Scientist: The target is a CheW-like protein from Leptospira: MKEGGSIKQLLSFTLAGELYGIALEGCKEVDHNKTILKVPHSPEHVLGIVNLRGDVVTILNLMALFGRDWKFSENKSSLIRLKGKKESFAILADSISDIVEIPEENLEPCPSHLNEKESKFIDHISIIKNETIIIVNQQELLRIADE

The starting nanobody is: EVQLVESGGGVVQPGGSLRLSCAASGFNDRLYREYWYRQAAGIERELIASILSNVFPEYVKSVKGRFTISRDNSENTMYLQMNSLRAEDTGLYYCAKSKRVDLFDLAPPEEEIDYWGQGTLVTVSS

Structure prediction before any mutation:
Amino acid sequence: MKEGGSIKQLLSFTLAGELYGIALEGCKEVDHNKTILKVPHSPEHVLGIVNLRGDVVTILNLMALFGRDWKFSENKSSLIRLKGKKESFAILADSISDIVEIPEENLEPCPSHLNEKESKFIDHISIIKNETIIIVNQQELLRIADE
Amino acid sequence: EVQLVESGGGVVQPGGSLRLSCAASGFNDRLYREYWYRQAAGIERELIASILSNVFPEYVKSVKGRFTISRDNSENTMYLQMNSLRAEDTGLYYCAKSKRVDLFDLAPPEEEIDYWGQGTLVTVSS
């Protein structure tokens, strides 16, 4: 039995019919209750803002960053608030699933056949319970959120 | 729609064991921090244990070492295994969830709980 491998803990969520993961250590909170304020003339990758306990937090549109058209179901979405360098930011998910643990040896590189916009936001993939989980490149999200 | 239903309460002698269940239905998301509270007659409801998904269990001092909280994510059911029961454990036991989930910290104030079950009665009597 293999004992010495590192374990990656992910917050898993669904978005546009696919399962994603984001490193748990980079997450701050989840909020199943949201009131999103749209910002006129904002960049396409900015979905809006939300007030979380006095903090105004920008919500990034992950699908827009991927270069994909997709519309959130406003009454069925949940927020994942991520740690930022200067300010925190959030992404929206269709649903938030579980905390999952993946041995690092089970991580596969990002597939080469993804479009160029999407591939820079994907770190690895893996298989859990016969389902592919797409692991988000949090450093690339942080770069976008800071600028 | 959304519903929390406790079960497993009953009458037991001191030193006995009971296992409580909290079945959740109607929730779109699975990740919540979930709680067990209890209330004895004439006393404010008190938090006794919490768990985030199926990880990071936390307990108050009076039950630590005697009670074990756990969760079966596939059945969307939370459990409280209560061992070495004492008369002072008598009360109405509630499961609870909040819409806001701090991933690394803290039982919320009771006022931040958004969902409550109806409770299951535990009586420990000699």

All structures and binding effects discussed here are predicted rather than measured.

Explain what Asn28Thr and Asp29Phe in CDR1, numbered sequentially along the chain, do to binding.

Colleague: They are predicted to impair it severely. Binder Asn28 hydrogen-bonds to the backbone of target Asp94, and binder Asp29 to target His32, Ser78 and the Ile96 backbone. Phenylalanine's side chain cannot make such bonds, but the variant has no reliable pose, so the cause is uncertain. The starting nanobody remains the template.

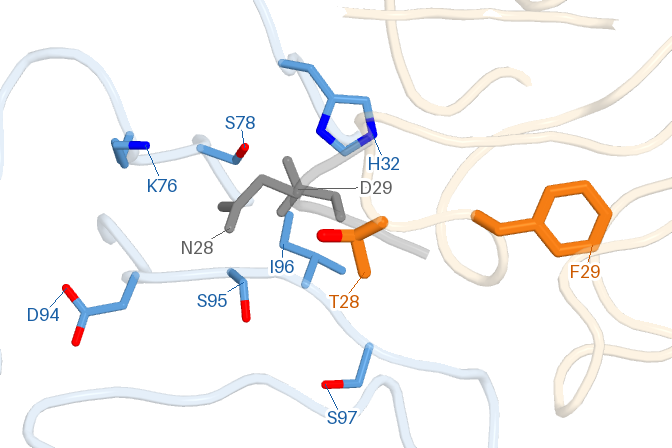
Asn28Thr and Asp29Phe are overlaid on the earlier pose near target His32, Ser78 and Asp94, with old side chains gray, new ones orange and target residues blue. Only one of the repeated predictions is pictured each time, with dashes for its possible hydrogen bonds; the description keeps to bonds found in a majority of the models.

Scientist: What is the expected outcome of Leu52Ser in CDR2 with Phe104Trp in CDR3?

Colleague: Probably greatly diminished binding, so the template stays. Binder Leu52 rests against target Ile99, and binder Phe104 against target Leu24. Shrinking one hydrophobic side chain and enlarging the other may spoil both fits, though the variant cannot be placed with confidence.

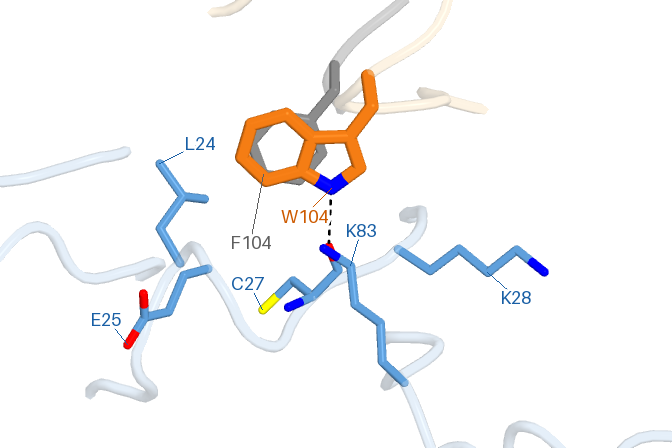
Phe104Trp is shown near target Leu24, Lys28 and Lys83.

Scientist: Is binding lost with Arg100Tyr and Val101Ile in CDR3?

Colleague: No, a gain is predicted, and this becomes the template. Binder Arg100 forms a salt bridge with target Glu29 but sits beside the target's positive Arg53. Tyrosine hydrogen-bonds to Glu29 and lies against Arg53, plausibly relieving repulsion. Isoleucine keeps valine's backbone bond and packing with target Val30. This trial cannot apportion credit between the mutations.

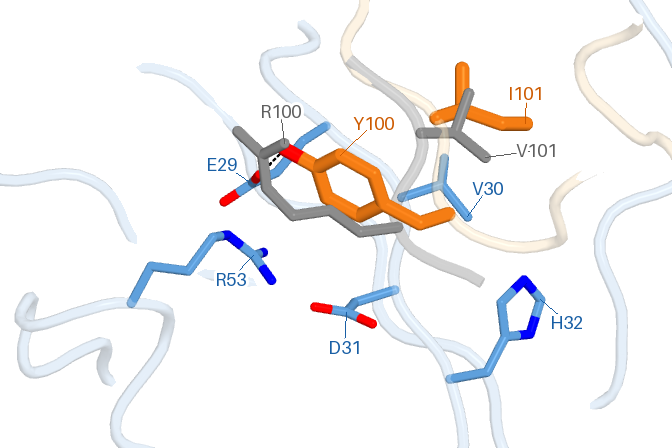
Arg100Tyr and Val101Ile are shown with target Glu29, Val30 and Arg53.

Scientist: Explain what Phe104Asp in CDR3 does to binding.

Colleague: It enhances predicted binding and joins the template. The phenylalanine by now lies against target Lys28 and Lys83, and aspartate forms salt bridges with both. A carboxylate apparently suits this positive patch better than an aromatic ring.

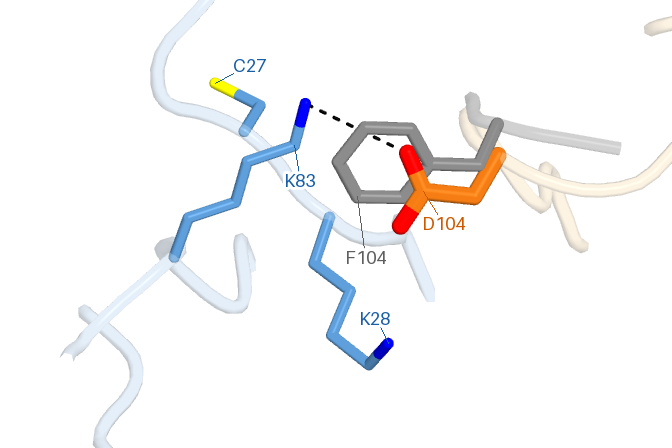
Phe104Asp is shown with target Lys28 and Lys83.

Scientist: What should we expect from Asp29His and Leu31Asp in CDR1?

Colleague: Probably much weaker binding, so neither is kept. In this template, binder Asp29 only grazes target Ser97, and histidine finds no stable contact. Binder Leu31 nestles against target Ile96, Asp98 and Ile99, whereas aspartate just brushes Ile96. Losing hydrophobic packing while placing an acid near Asp98 is a likely cause, though the mutations are not separated.

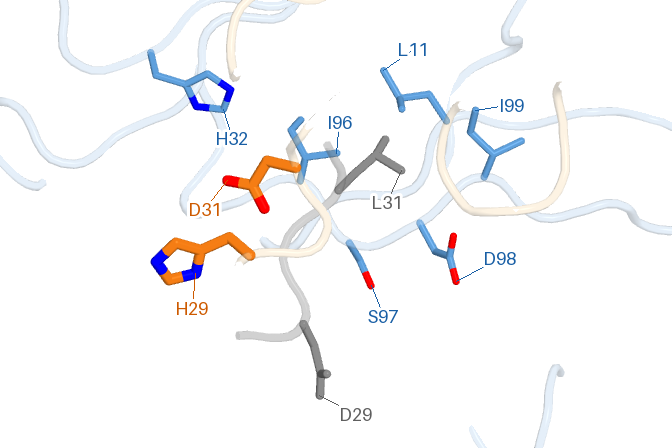
Asp29His and Leu31Asp are shown with target Ile96, Ser97, Asp98 and Ile99.

Scientist: Is binding lost with Leu52Ser alone?

Colleague: Yes, predicted binding declines, and the template keeps leucine. The small, polar serine scarcely reaches target Ile99, and binder Ile101 also loses its packing against target Val30. Covering Ile99 with a nonpolar side chain seems to matter.

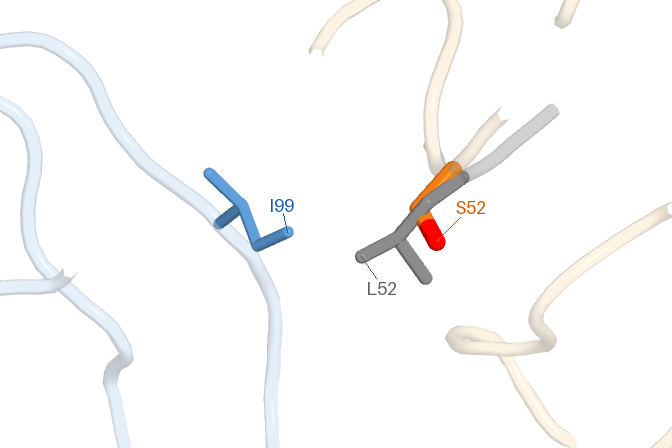
Leu52Ser is shown beside target Ile99.

Scientist: Explain what Tyr100Lys in CDR3 does to binding.

Colleague: It impairs modelled binding, so tyrosine stays. Lysine trades the hydrogen bond to target Glu29 for salt bridges with target Glu29 and Asp31, but it returns a positive charge to the vicinity of target Arg53. This mixed-charge patch appears to prefer a neutral aromatic, even over new salt bridges.

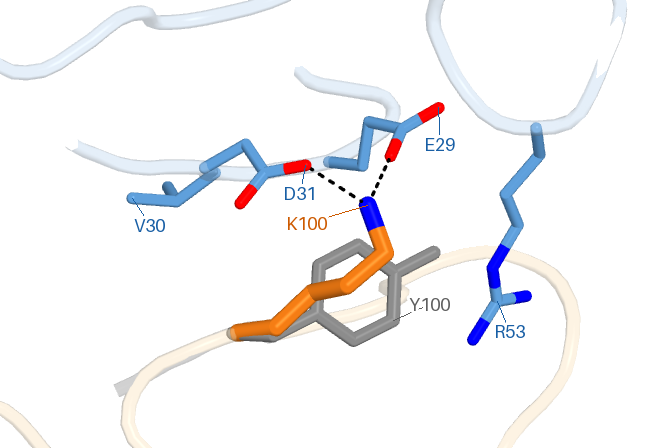
Tyr100Lys is shown with target Glu29, Asp31 and Arg53.

Scientist: What is the expected outcome of Asp102Trp in CDR3?

Colleague: Probably diminished binding, and the template is unchanged. Aspartate only skims target Lys28 and Glu29, while tryptophan packs against both. Binder Lys99 loses its packing with target His32, but the contacts do not clearly explain the decline.

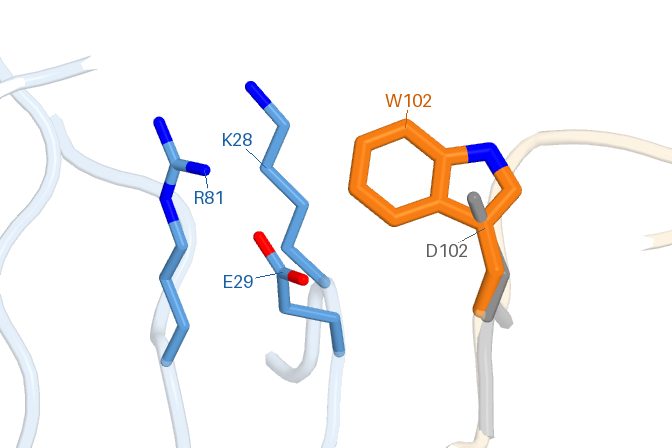
Asp102Trp is shown with target Lys28, Glu29 and Arg81.

Scientist: Is binding lost with Lys99Gly and Leu106Pro in CDR3?

Colleague: No, it is predicted to be roughly preserved, and the template stays. Glycine gives up lysine's packing against target His32 but still bonds to it through the backbone. Binder position 106 has no lasting contact either way. Elsewhere, CDR1 gains hydrogen bonds while salt bridges to target Lys28 and Arg53 disappear, changes that may offset each other.

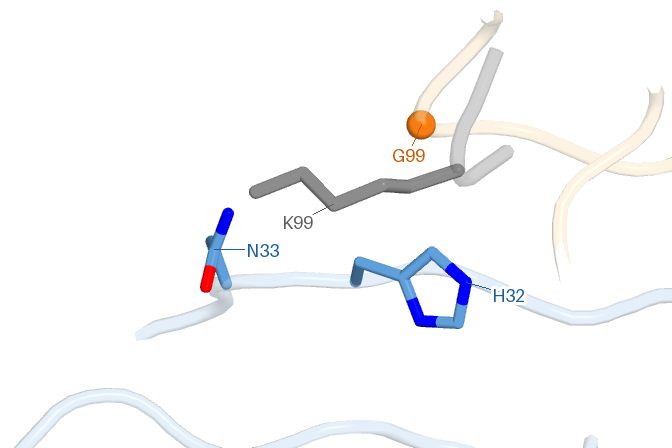
Lys99Gly is shown with target His32 and Asn33.

Scientist: Explain what Leu31Tyr in CDR1 does to binding.

Colleague: It sharply impairs predicted binding, so leucine stays. Tyrosine still meets target Ile96 and Asp98 but loses leucine's contact with Ile99. The site seems to need a compact aliphatic shape that a long ring with a polar tip cannot supply.

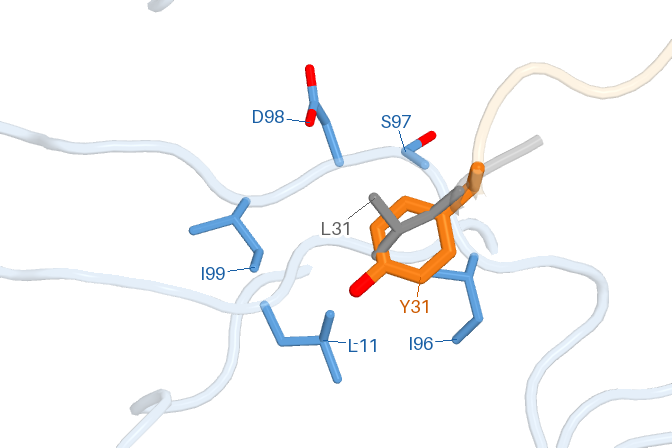
Leu31Tyr is shown with target Ile96, Asp98 and Ile99.

Scientist: What should we expect from Asp29Gln in CDR1 with Lys99Thr in CDR3?

Colleague: Probably about the same binding, and the template stands. Glutamine loses only aspartate's glancing contact with target Ser97. Threonine reproduces lysine's backbone bond and packing with target His32, suggesting that the positive charge is dispensable.

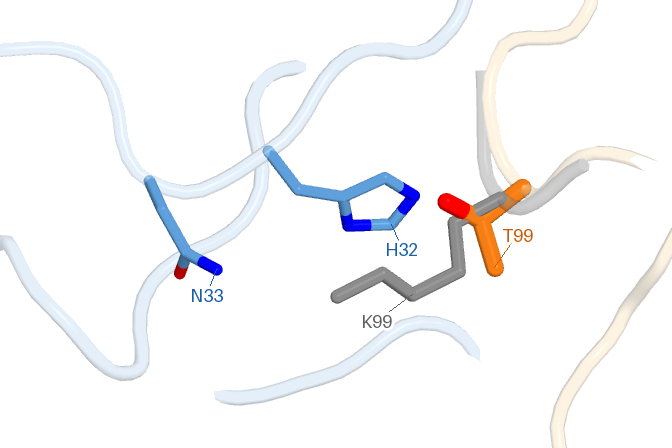
Lys99Thr is shown with target His32 and Asn33.

Scientist: Is binding lost with Tyr100Ile and Ile101Phe in CDR3?

Colleague: Yes, computed binding falls steeply, and neither is kept. Isoleucine cannot make tyrosine's hydrogen bond to target Glu29. The pose shifts, with the backbone bond of binder position 101 moving from target Val30 to Lys28. Phenylalanine touches more of the target, but binder Leu31 leaves target Ile96 and binder Lys99 loses its bond to target His32. The added bulk may push the loop out of register.

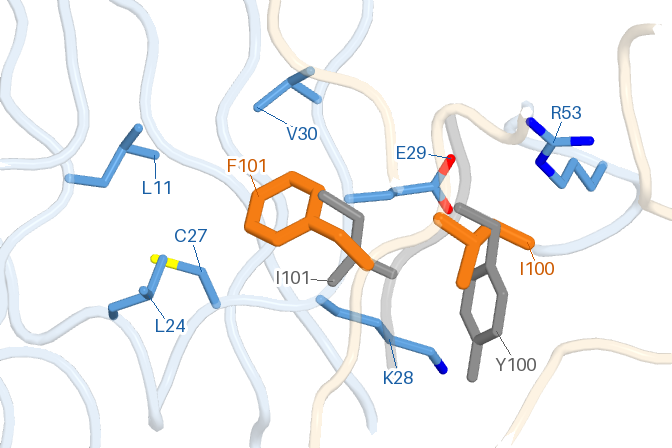
Tyr100Ile and Ile101Phe are shown near target Lys28, Glu29 and Val30, with the old binder overlaid on the new pose.

Scientist: Explain what Ser53Trp in CDR2 and Lys99Phe in CDR3 do to binding.

Colleague: They are predicted to impair it greatly, so the template stays. Tryptophan retains serine's hydrogen bond to target Asp98 but not its packing against Ile99. The backbone of binder position 99 switches from target His32 to Val30, and in the shifted pose binder Tyr100 loses target Glu29 and Asp31. Either large ring could be responsible.

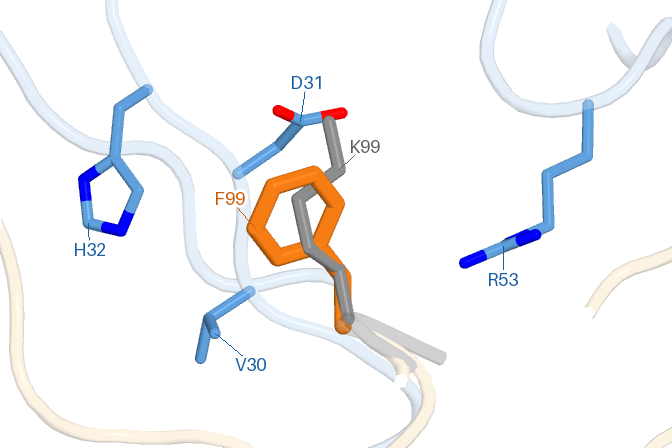
Lys99Phe is shown near target Val30 and His32, with the old binder overlaid on the new pose.

Scientist: What is the expected outcome of Lys99Gly with Asp105Pro in CDR3?

Colleague: Probably diminished binding, so neither is adopted. The pose moves, glycine bonds to target Val30 instead of His32, and binder Tyr100 loses its bond to target Glu29. Binder position 105 has no steady contact before or after. Since the same glycine is tolerated alongside Leu106Pro, proline at 105 may reshape the loop, perhaps helped by glycine's flexibility.

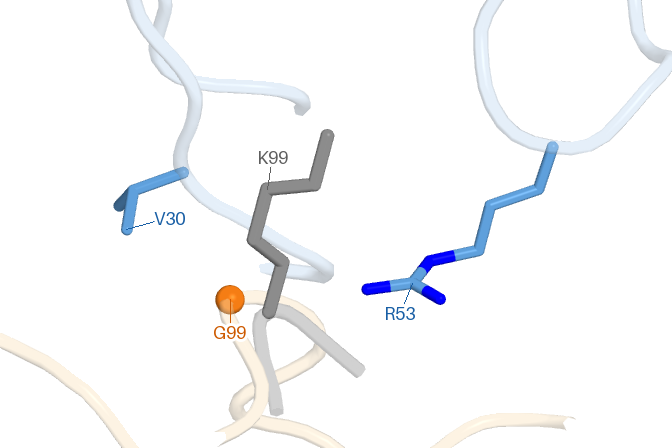
Lys99Gly is shown near target Val30 and Arg53, with the old binder overlaid on the new pose.

Scientist: Is binding lost with Lys99Thr and Leu103Val in CDR3?

Colleague: No, modelled binding is about the same, and the template stands. Threonine again holds target His32. Valine, like leucine, packs against target Leu24, Cys27 and Lys28 and pairs with the Lys28 backbone. A smaller aliphatic seems adequate, although binder Asp104 loses its salt bridge to that lysine.

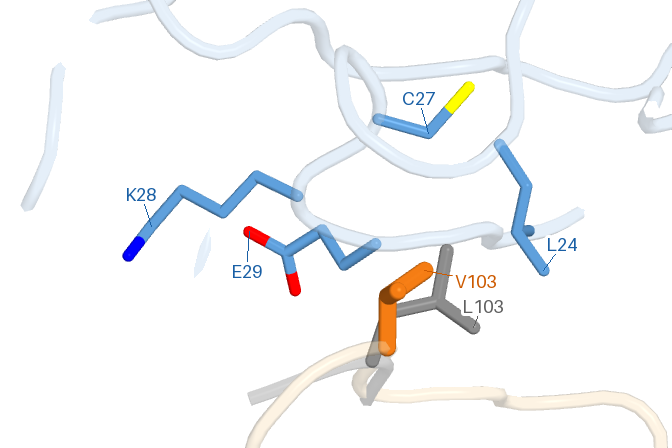
Leu103Val is shown with target Leu24, Cys27 and Lys28.

Scientist: Explain what Phe56Tyr in CDR2 and Leu103Tyr in CDR3 do to binding.

Colleague: They impair predicted binding and are not kept. Binder Tyr56 gains a hydrogen bond to target Gln9 but loses target Ile99. Binder Tyr103 retains none of leucine's packing or backbone pairing, and the pose shifts. The ring may be too large there, though this trial does not isolate it.

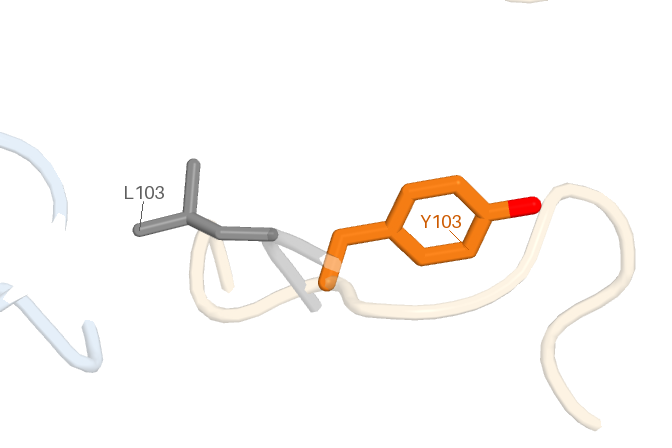
Leu103Tyr is shown with the old binder overlaid on the new pose.

Scientist: What should we expect from Ser53Val and Asn54Leu in CDR2?

Colleague: Probably improved binding, and both enter the template. Valine gives up serine's hydrogen bond to target Asp98 but stays against Ile99. Where asparagine has no stable contact, leucine lies along target Ile99, Val100 and Glu101, with a backbone hydrogen bond to target Gln9. The added nonpolar coverage plausibly outweighs the packing that binder Phe56 loses with target Leu24, and binder Ile101 with target Val30.

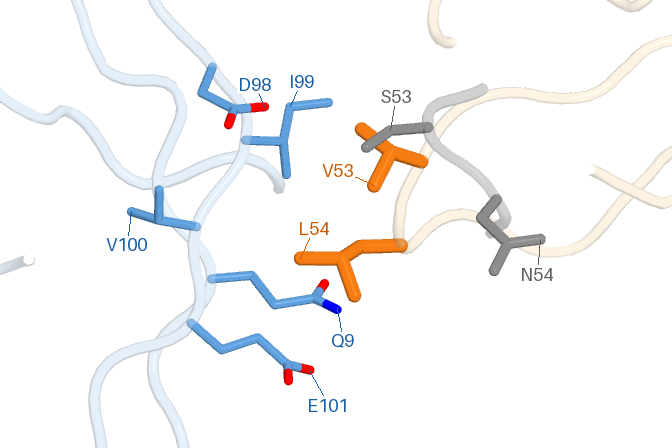
Ser53Val and Asn54Leu are shown with target Gln9, Ile99, Val100 and Glu101.

Scientist: Which design is best overall?

Colleague: The one carrying Ser53Val, Asn54Leu, Arg100Tyr, Val101Ile and Phe104Asp. It is predicted to bind far better than the start, with a confidently modelled interface: EVQLVESGGGVVQPGGSLRLSCAASGFNDRLYREYWYRQAAGIERELIASILVLVFPEYVKSVKGRFTISRDNSENTMYLQMNSLRAEDTGLYYCAKSKYIDLDDLAPPEEEIDYWGQGTLVTVSS

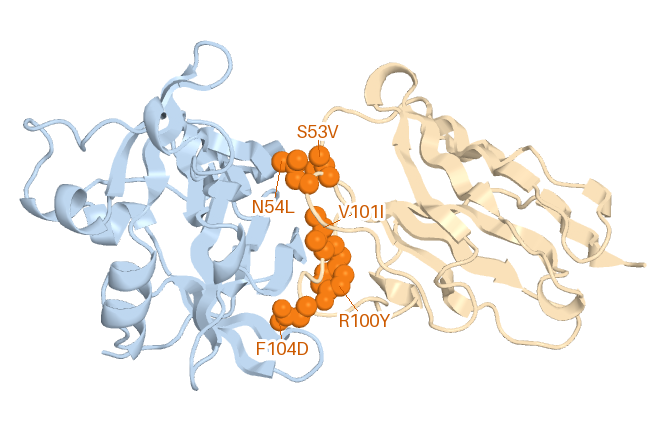
The final complex is shown with the target pale blue, the binder pale orange and the mutated side chains as orange spheres.

Scientist: What does this target want from a binder?

Colleague: The predictions favor aliphatic side chains around target Ile99, supplied by binder Leu31, Leu52, Val53 and Leu54. They also favor a CDR3 whose positions 99, 101 and 103 make backbone bonds to target His32, Val30 and Lys28, respectively. Lysine or threonine serves at 99, isoleucine at 101, and leucine or valine at 103. Binder position 100 does best with a neutral tyrosine between target Glu29 and Arg53, and position 104 with aspartate facing target Lys28 and Lys83.

The predictions argue against a positive charge at binder position 100, serine at 52, tyrosine at 31 and tryptophan at 102. Less certainly, because the mutations come in pairs, they disfavor aspartate at 31, proline at 105 and aromatic rings at 53, 99, 101 or 103. Extra contact seems a poor trade when it moves CDR3 out of its backbone pairing.